Target, a DUF1697 domain-containing protein: MTRYVALLRAVNIGGGSSMVMTELKEVFVSCGFDGVATYIQSGNVVFGCPETDEVAILAEIDRGIKQRWGRDVPVLLRSLAELDAMIAANPYLDVQTDHTKLLVTMLSSDPGADKQAALAAPPGETGTLTLLGRDVFVHVPDGYGRSKLSNAFVEKKTGVVGTTRNWRSVLKLRDMAAA

Starting design, a 70-residue minibinder: MALTADDLQRAKDRFEALVDRADKGDEAAKREAERLAREVLRTPTRDSEEAREGRRRFIDLVEVSSDYLQ

The predicted pose of the binder on its target:
């Protein structure tokens, strides 16, 4: 039994129909997943399942969401082991203790070494970012709202779909997955 | 009235200031941040690329801020 977090991109904050978190939980239960829990209204779902093929897991989730809401929603997946590795790897923990200044843009796939090497903040940006594997660590000393290092910026530079969470959410989701 | 890119920039700045206060325990700021987000997202966006980009950026900010409001 492997523990996972599914992260849905930008649900419940667009102008369209809301996705009710109790219904989202029901969809994940109907996929046969164990210990299903949601965290806040941002489409974060913690669950367990014996399957280890990410493609197969995402296909089940995509079918369930499409069946319930008729929507194609980008979904990212991380195992508990991947969350532990991410937390251990964050290069900005040495220089920032205020977790409101730390974010991670999680990508659907590894964009590769060329994208990792080329990823840089634009001129005039006070924030910094680092791609390791399929996680982009973001440090915004002047706050996320004024930074150019948005989810869209990362997606444009890497060419890969992603979703962004603050560091407090990452830590909470890891703890929920470990419980 | 449809939101301009400038309206969305002001909303983003105000929203972030409210979230910072909410994270420090200001319950009134928390409620106002939630109200501001709902108001912006319910209001039509001016038909321009700048305004549409402003809305996408506001949505991104709200998403990363949500656990400070819960």
């Amino acid at each position: 039994m492997t523990r996972y977090v599914a992260l849905l991109r930008a649900v419940n904050i667009g102008g369209g129909s809301s996705m009710v978190m109790t219904e989202l939980k029901e969809v994940f239960v109907s996929c046969g997943f164990d210990g299903v829990a949601t965290y806040i209204q941002s489409g974060n779902v913690v669950f367990g399942c014996p399957e280890t093929d990410e493609v197969a897991i995402l296909a089940e989730i995509d079918r369930g969401i499409k069946q319930r809401w008729g929507r194609d929603v980008p979904v990212l997946l991380r195992s508990l082991a991947e969350l532990d590795a991410m937390i251990a790897a964050n290069p900005y923990l040495d220089v920032q203790t205020d977790h409101t200044k730390l974010l991670v843009t999680m990508l659907s796939s590894d964009p590769g070494a060329d994208k990792q090497a080329a990823l840089a903040a634009p001129p005039g940006e006070t924030g910094t970012l680092t791609l390791l594997g399929r996680d982009v660590f973001v440090h915004v000393p002047d706050g996320y709202g004024r930074s150019k290092l948005s989810n869209a910026f990362v997606e444009k530079k890497t060419g890969v779909v992603g979703t962004t969470r603050n560091w407090r959410s990452v830590l909470k989701l890891r703890d929920m997955a470990a419980a | 009235m449809a939101l301009t890119a400038d309206d969305l920039q002001r909303a983003k700045d105000r929203f972030e200031a409210l979230v910072d206060r909410a994270d420090k325990g200001d319950e009134a700021a928390k409620r106002e941040a939630e109200r501001l987000a709902r108001e912006v997202l319910r209001t039509p966006t001016r038909d321009s690329e700048e305004a549409r980009e402003g809305r996408r950026r506001f949505i991104d900010l709200v998403e990363v801020s949500s656990d400070y409001l819960q």

The site spans the target's A10–G15 loop, its Y39–S42 segment, the stretch from G143 to A152, and T163–S169, with T100 and L103 alongside. The binder meets it mostly through helix 3, helped by helices 1 and 2. All structures and binding effects described here are computed, not measured. Each mutant carries substitutions in the binder and is compared with the incumbent, the best design so far.

The first mutant is L41→F/E63→K. Both original residues rest against target I13, and E63, in helix 3, also forms a salt bridge with target R165 and a hydrogen bond to the backbone of target A10. The mutant is expected to be a weaker binder. K63 keeps only the I13 contact, while F41 merely grazes target G14. Putting a positive charge near R165 is a plausible cause, though the phenylalanine may contribute.

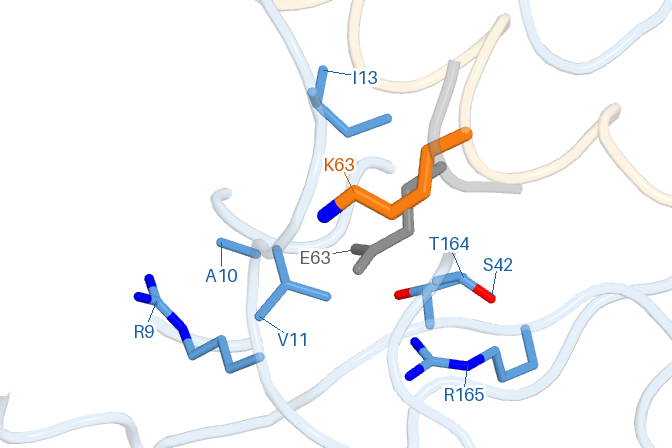
E63→K near target A10, I13 and R165, with the old side chain gray, the new one orange and target residues blue. Dashes in these pictures mark polar contacts in a single prediction; the discussion ignores those that don't recur across predictions.

In I59→M/V64→A, both sites lie on helix 3. I59 touches target I13, while V64 nestles among target L103, Y144 and T164. This pair is computed to be strongly unfavorable. M59 still reaches I13, but A64 no longer reaches L103, and binder D60 loses its hold on Y144. The likeliest reading is that alanine underfills a hydrophobic pocket, although neither substitution is tried alone.

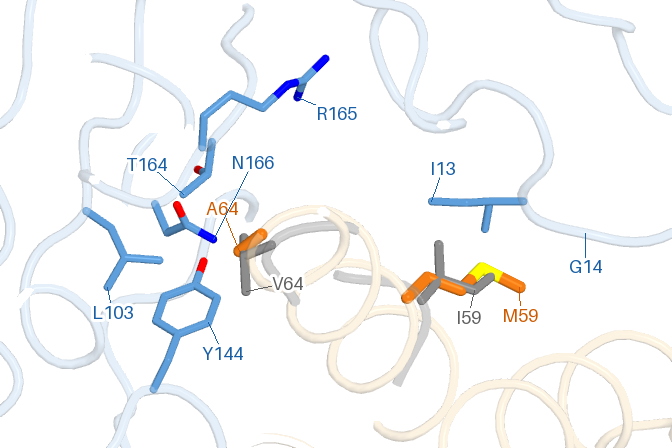
V64→A and I59→M with target I13, L103, Y144 and T164.

K12→M/S66→K replaces a helix 1 lysine that hydrogen-bonds to the backbone of target G145 and a helix 3 serine that hydrogen-bonds to target S42. The result is expected to be a stronger binder, and it becomes the incumbent. M12 lies against G145, whose backbone now hydrogen-bonds with binder Q9 and R57. The longer K66 reaches target Q41, packing against it and bonding to its backbone. Either change could account for the gain, which comes even though binder E63 loses its salt bridge in this model.

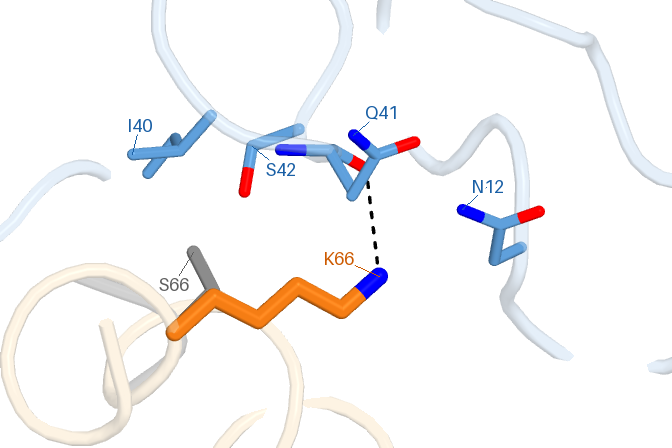
S66→K beside target I40, Q41 and S42.

D67→Y/Y68→R alters the end of helix 3. D67 hydrogen-bonds to target Y39, N166 and S169, and Y68 lies against target T100, N166 and R168. Predicted binding is about the same, so the incumbent stays. Y67 bonds to N166 and packs against R168, while R68 keeps T100 but brings its positive charge close to R168. The contacts do not explain why the lost bonds cost so little.

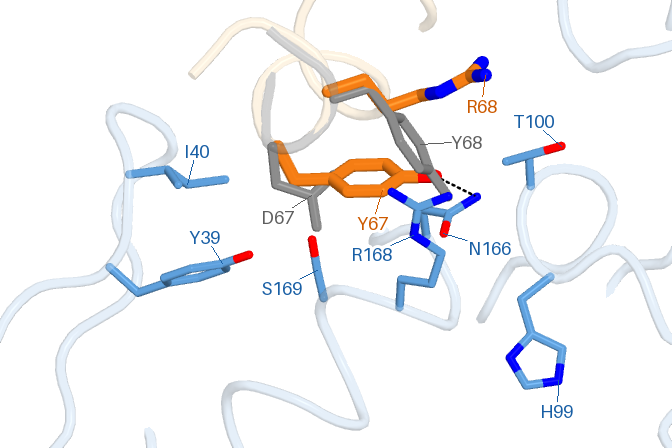
D67→Y and Y68→R among target Y39, T100, N166, R168 and S169.

Next comes E49→A/Q70→R. E49, in helix 3, has no lasting contact with the target, and the terminal Q70 leans on target I40. The pair is computed to be neutral. A49 stays out of contact, while R70 keeps I40 and adds a hydrogen bond to target Y39. It also approaches target R168, where repulsion may cancel the benefit.

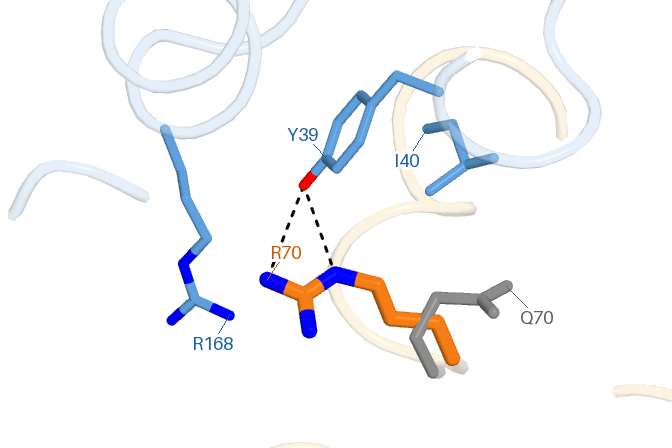
Q70→R near target Y39, I40 and R168.

V19→A/R56→Q changes residues in helices 1 and 3, neither of which touches the target consistently. The pair is computed to be favorable, and this mutant takes over as incumbent, keeping M12 and K66. Q56 now rests on target A152. Binder D60 gains contacts with target S150 and the A152 backbone, and binder V62 meets target I13, while K66 leaves target Q41 for N12 and S42. Helix 3 may settle better with a shorter, neutral residue at 56, but an indirect effect of A19, which remains out of contact, cannot be excluded.

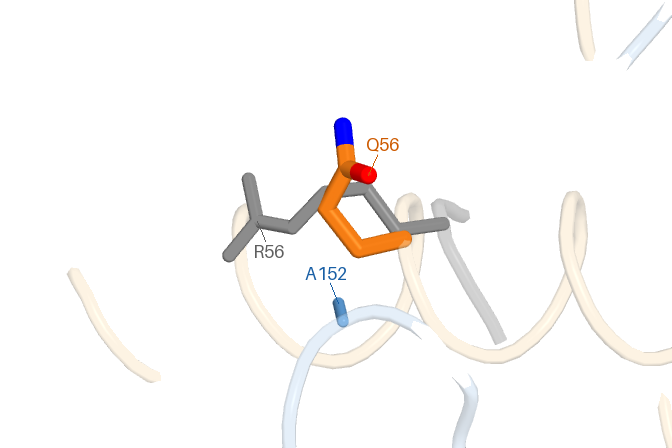
R56→Q next to target A152.

In K66→I/Y68→E, the outgoing lysine bonds to the backbone of target N12 and touches target S42, and the tyrosine contacts target T100, N166 and R168. The mutant is expected to bind about as well as the incumbent. I66 spreads over target I40, Q41 and S42, whereas E68 retains only T100. Extra packing at one position may offset the loss at the other, or both may simply be tolerant.

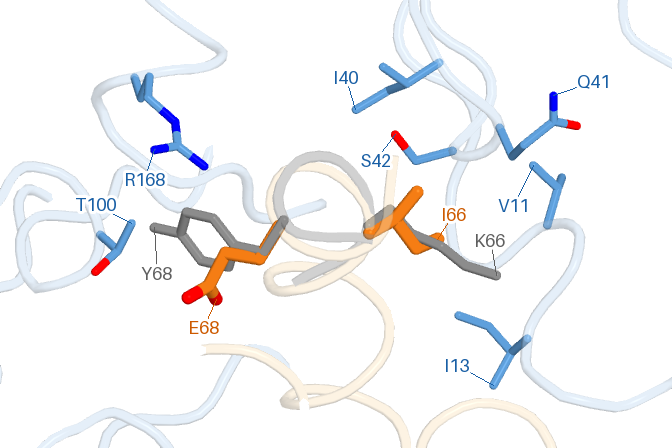
K66→I and Y68→E with target I40, Q41, S42, T100 and R168.

E16→M/R38→A removes a helix 1 glutamate that bonds to the backbone of target Y144 and G145, along with a helix 2 arginine that brushes target G14 and G15. No clear change in binding is predicted. A38 falls out of contact, and M16 lies along target G143, G145 and R146. Nonpolar packing may be standing in for the glutamate's hydrogen bonds.

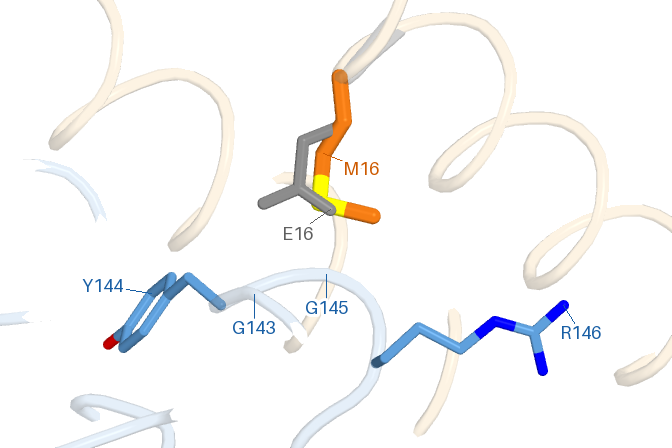
E16→M along target G143 to R146.

D47→S/V62→M pairs a loop residue lacking steady target contact with a helix 3 valine that touches target I13. The computed effect is negligible. S47 remains away from the target, and M62 takes over the I13 contact while binder E63 loses its own. The larger side chain seems to fit without adding anything.

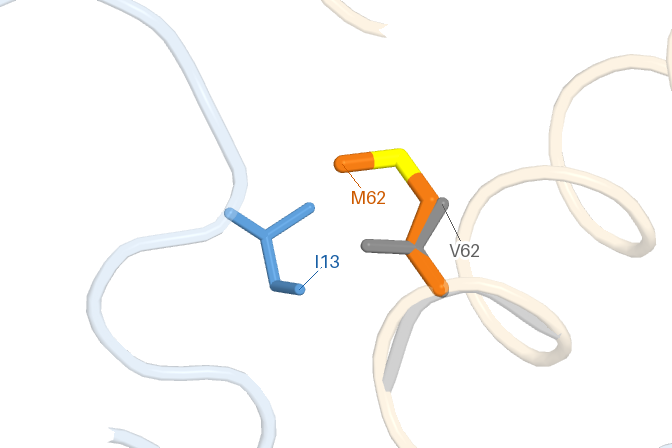
V62→M against target I13.

K66→L/D67→E revisits the lysine beside target N12 and S42, and the aspartate that bonds to target N166 and S169 and forms a salt bridge with target R168. Expected affinity stays level. L66 keeps only the S42 contact, while E67 preserves the aspartate's polar partners and also bonds to target Y39. There is apparently room for the longer acid, but no evident reward.

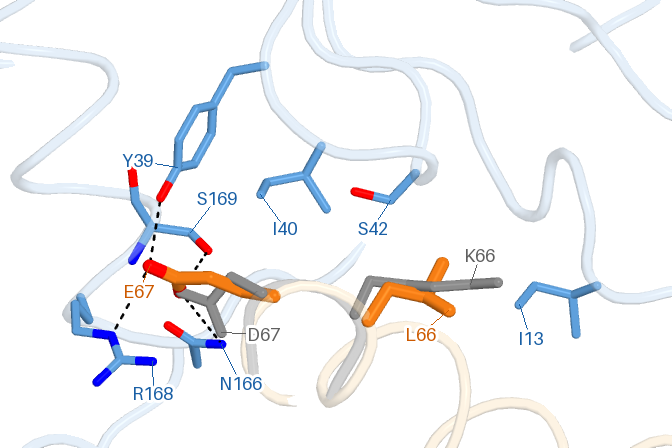
D67→E and K66→L near target Y39, S42, N166, R168 and S169.

Both residues replaced in E34→S/R38→K sit on helix 2 and only skim target G14 and G15. This mutant is expected to be neither stronger nor weaker. S34 loses contact and K38 settles against G14. Glycines offer no side chain to pair with, which may be why so little is at stake.

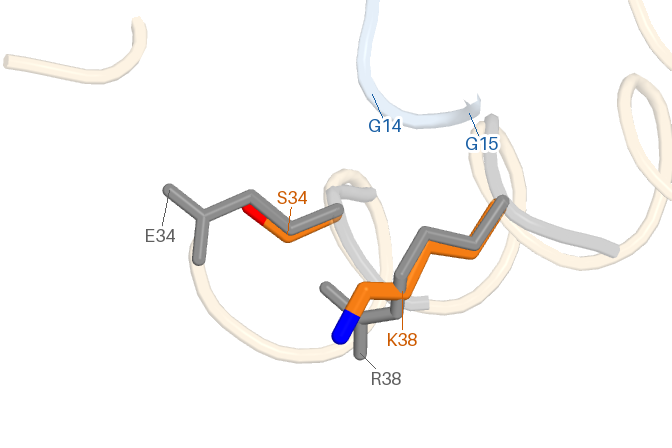
R38→K and E34→S facing target G14 and G15.

E16→K/L61→P involves residues that approach the same target loop from helices 1 and 3. E16 bonds to the backbone of target Y144 and G145, and L61 packs against both. A much weaker binder is expected. The mutant cannot be placed reliably on the target, so its contacts are unknown. Proline lacks the amide hydrogen that a helix needs and probably disrupts helix 3, though the charge reversal at 16 could also hurt.

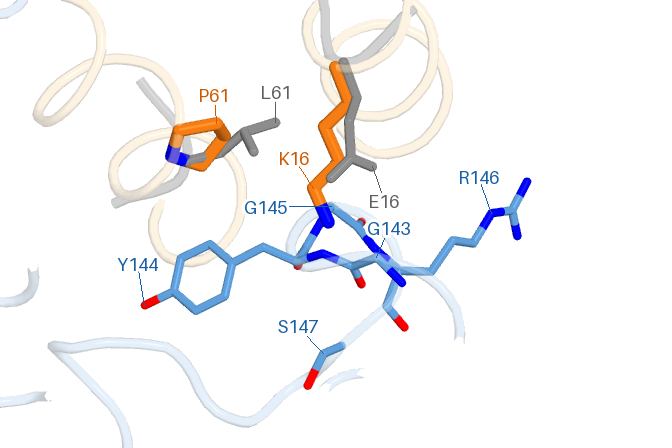
E16→K and L61→P by target G143 to S147, with the mutant laid onto the earlier design's pose.

E53→P/D60→N lies entirely within helix 3. E53 has no steady target partner, while D60 packs against target Y144, S150 and N151 and bonds to the backbone of target N151 and A152. The combination is computed to be highly unfavorable. N60 keeps Y144 and N151 but loses S150 and A152, and farther along the helix, binder V62, K66 and D67 also shed contacts. P53 makes no target contact, yet a proline distorting the helix could explain such scattered losses. The asparagine may share the blame.

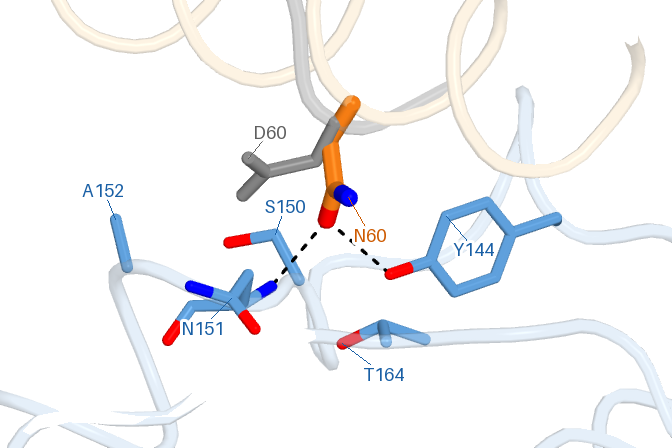
D60→N among target Y144, S150, N151 and A152.

R38→H/K66→Y exchanges the arginine at the edge of target G14 and G15 and the lysine by target N12 and S42. The substitutions are computed to make little difference. H38 just grazes G15, while Y66 keeps the N12 backbone bond and packs against target I13, Q41 and S42. Position 66 seems to accommodate very different long or bulky side chains.

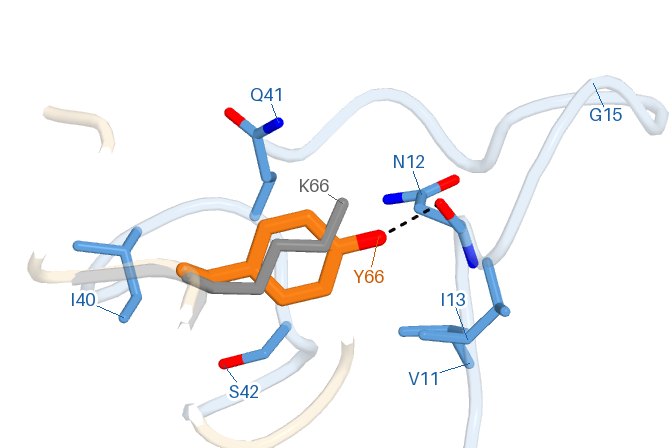
K66→Y with target N12, I13, Q41 and S42.

L41→V/D60→S shortens the helix 2 leucine on target I13 and the aspartate beside target Y144 and S150–A152. The mutant is expected to roughly match the incumbent. V41 touches target I13 and G14, and S60 retains Y144, S150 and the N151 backbone bond. A negative charge at 60 therefore looks dispensable, which strengthens the suspicion that proline drove the predicted loss in E53→P/D60→N.

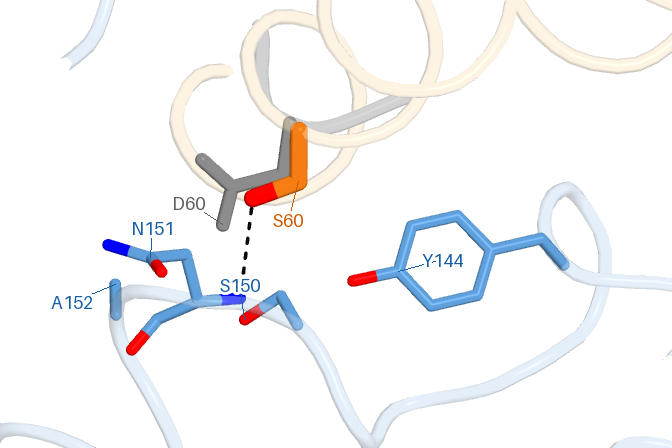
D60→S beside target Y144, S150, N151 and A152.

In L41→H/I59→V, both original side chains pack against target I13. Predicted binding again holds steady. H41 shifts to target G14, while the smaller V59 stays on I13. Since binder V62 also borders I13, the packing there may be shared enough to absorb these changes.

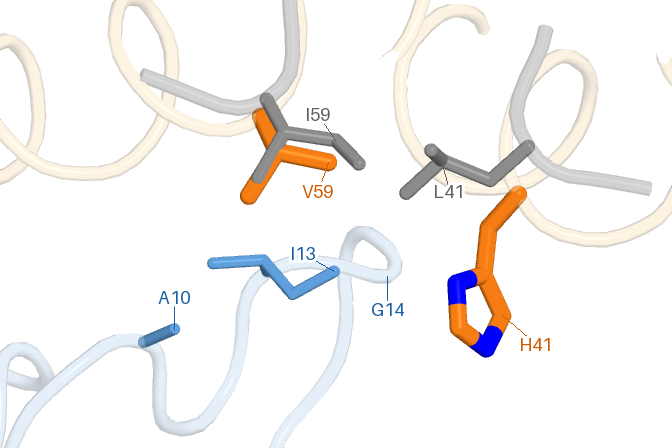
L41→H and I59→V around target I13 and G14.

The best design overall is the incumbent established by V19→A/R56→Q, which carries K12→M/V19→A/R56→Q/S66→K relative to the start. It is expected to be a much stronger binder than the starting design, and its interface is predicted with confidence.

Final design: MALTADDLQRAMDRFEALADRADKGDEAAKREAERLAREVLRTPTRDSEEAREGRQRFIDLVEVSKDYLQ

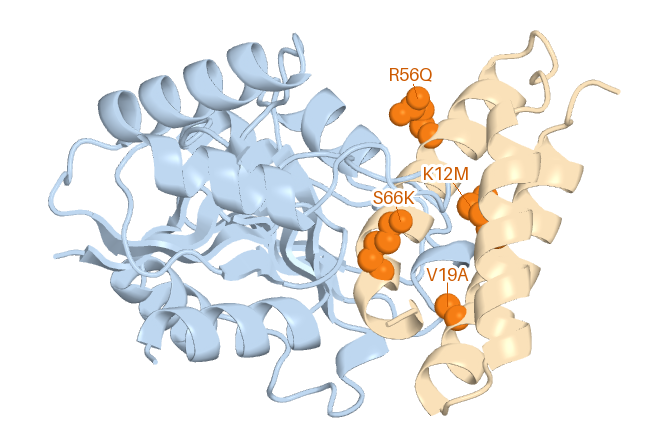
The final complex, with the target pale blue, the binder pale orange and side chains that differ from the start as orange spheres.

For this target, the predictions favor an unbroken helix 3 with hydrophobic residues at its center: valine at 64 against target L103, Y144 and T164, leucine at 61 on target Y144 and G145, and aliphatic side chains at 59 and 62 around target I13. Glutamate at 63 suits target R165, and aspartate or serine at 60 can bond to the target N151 backbone. Either acid at 67 complements target R168, though that pairing does not appear essential. On helix 1, glutamate or methionine at 16 fits the target's G143–R146 stretch.

The predicted gains come from methionine at 12 together with lysine at 66, and from alanine at 19 together with glutamine at 56. Positions 34, 38, 66, 68 and 70 otherwise look forgiving, and extra contacts there need not improve predicted affinity. The features to avoid, each inferred from a double mutant, are proline in helix 3, alanine at 64 and a positive charge at 63.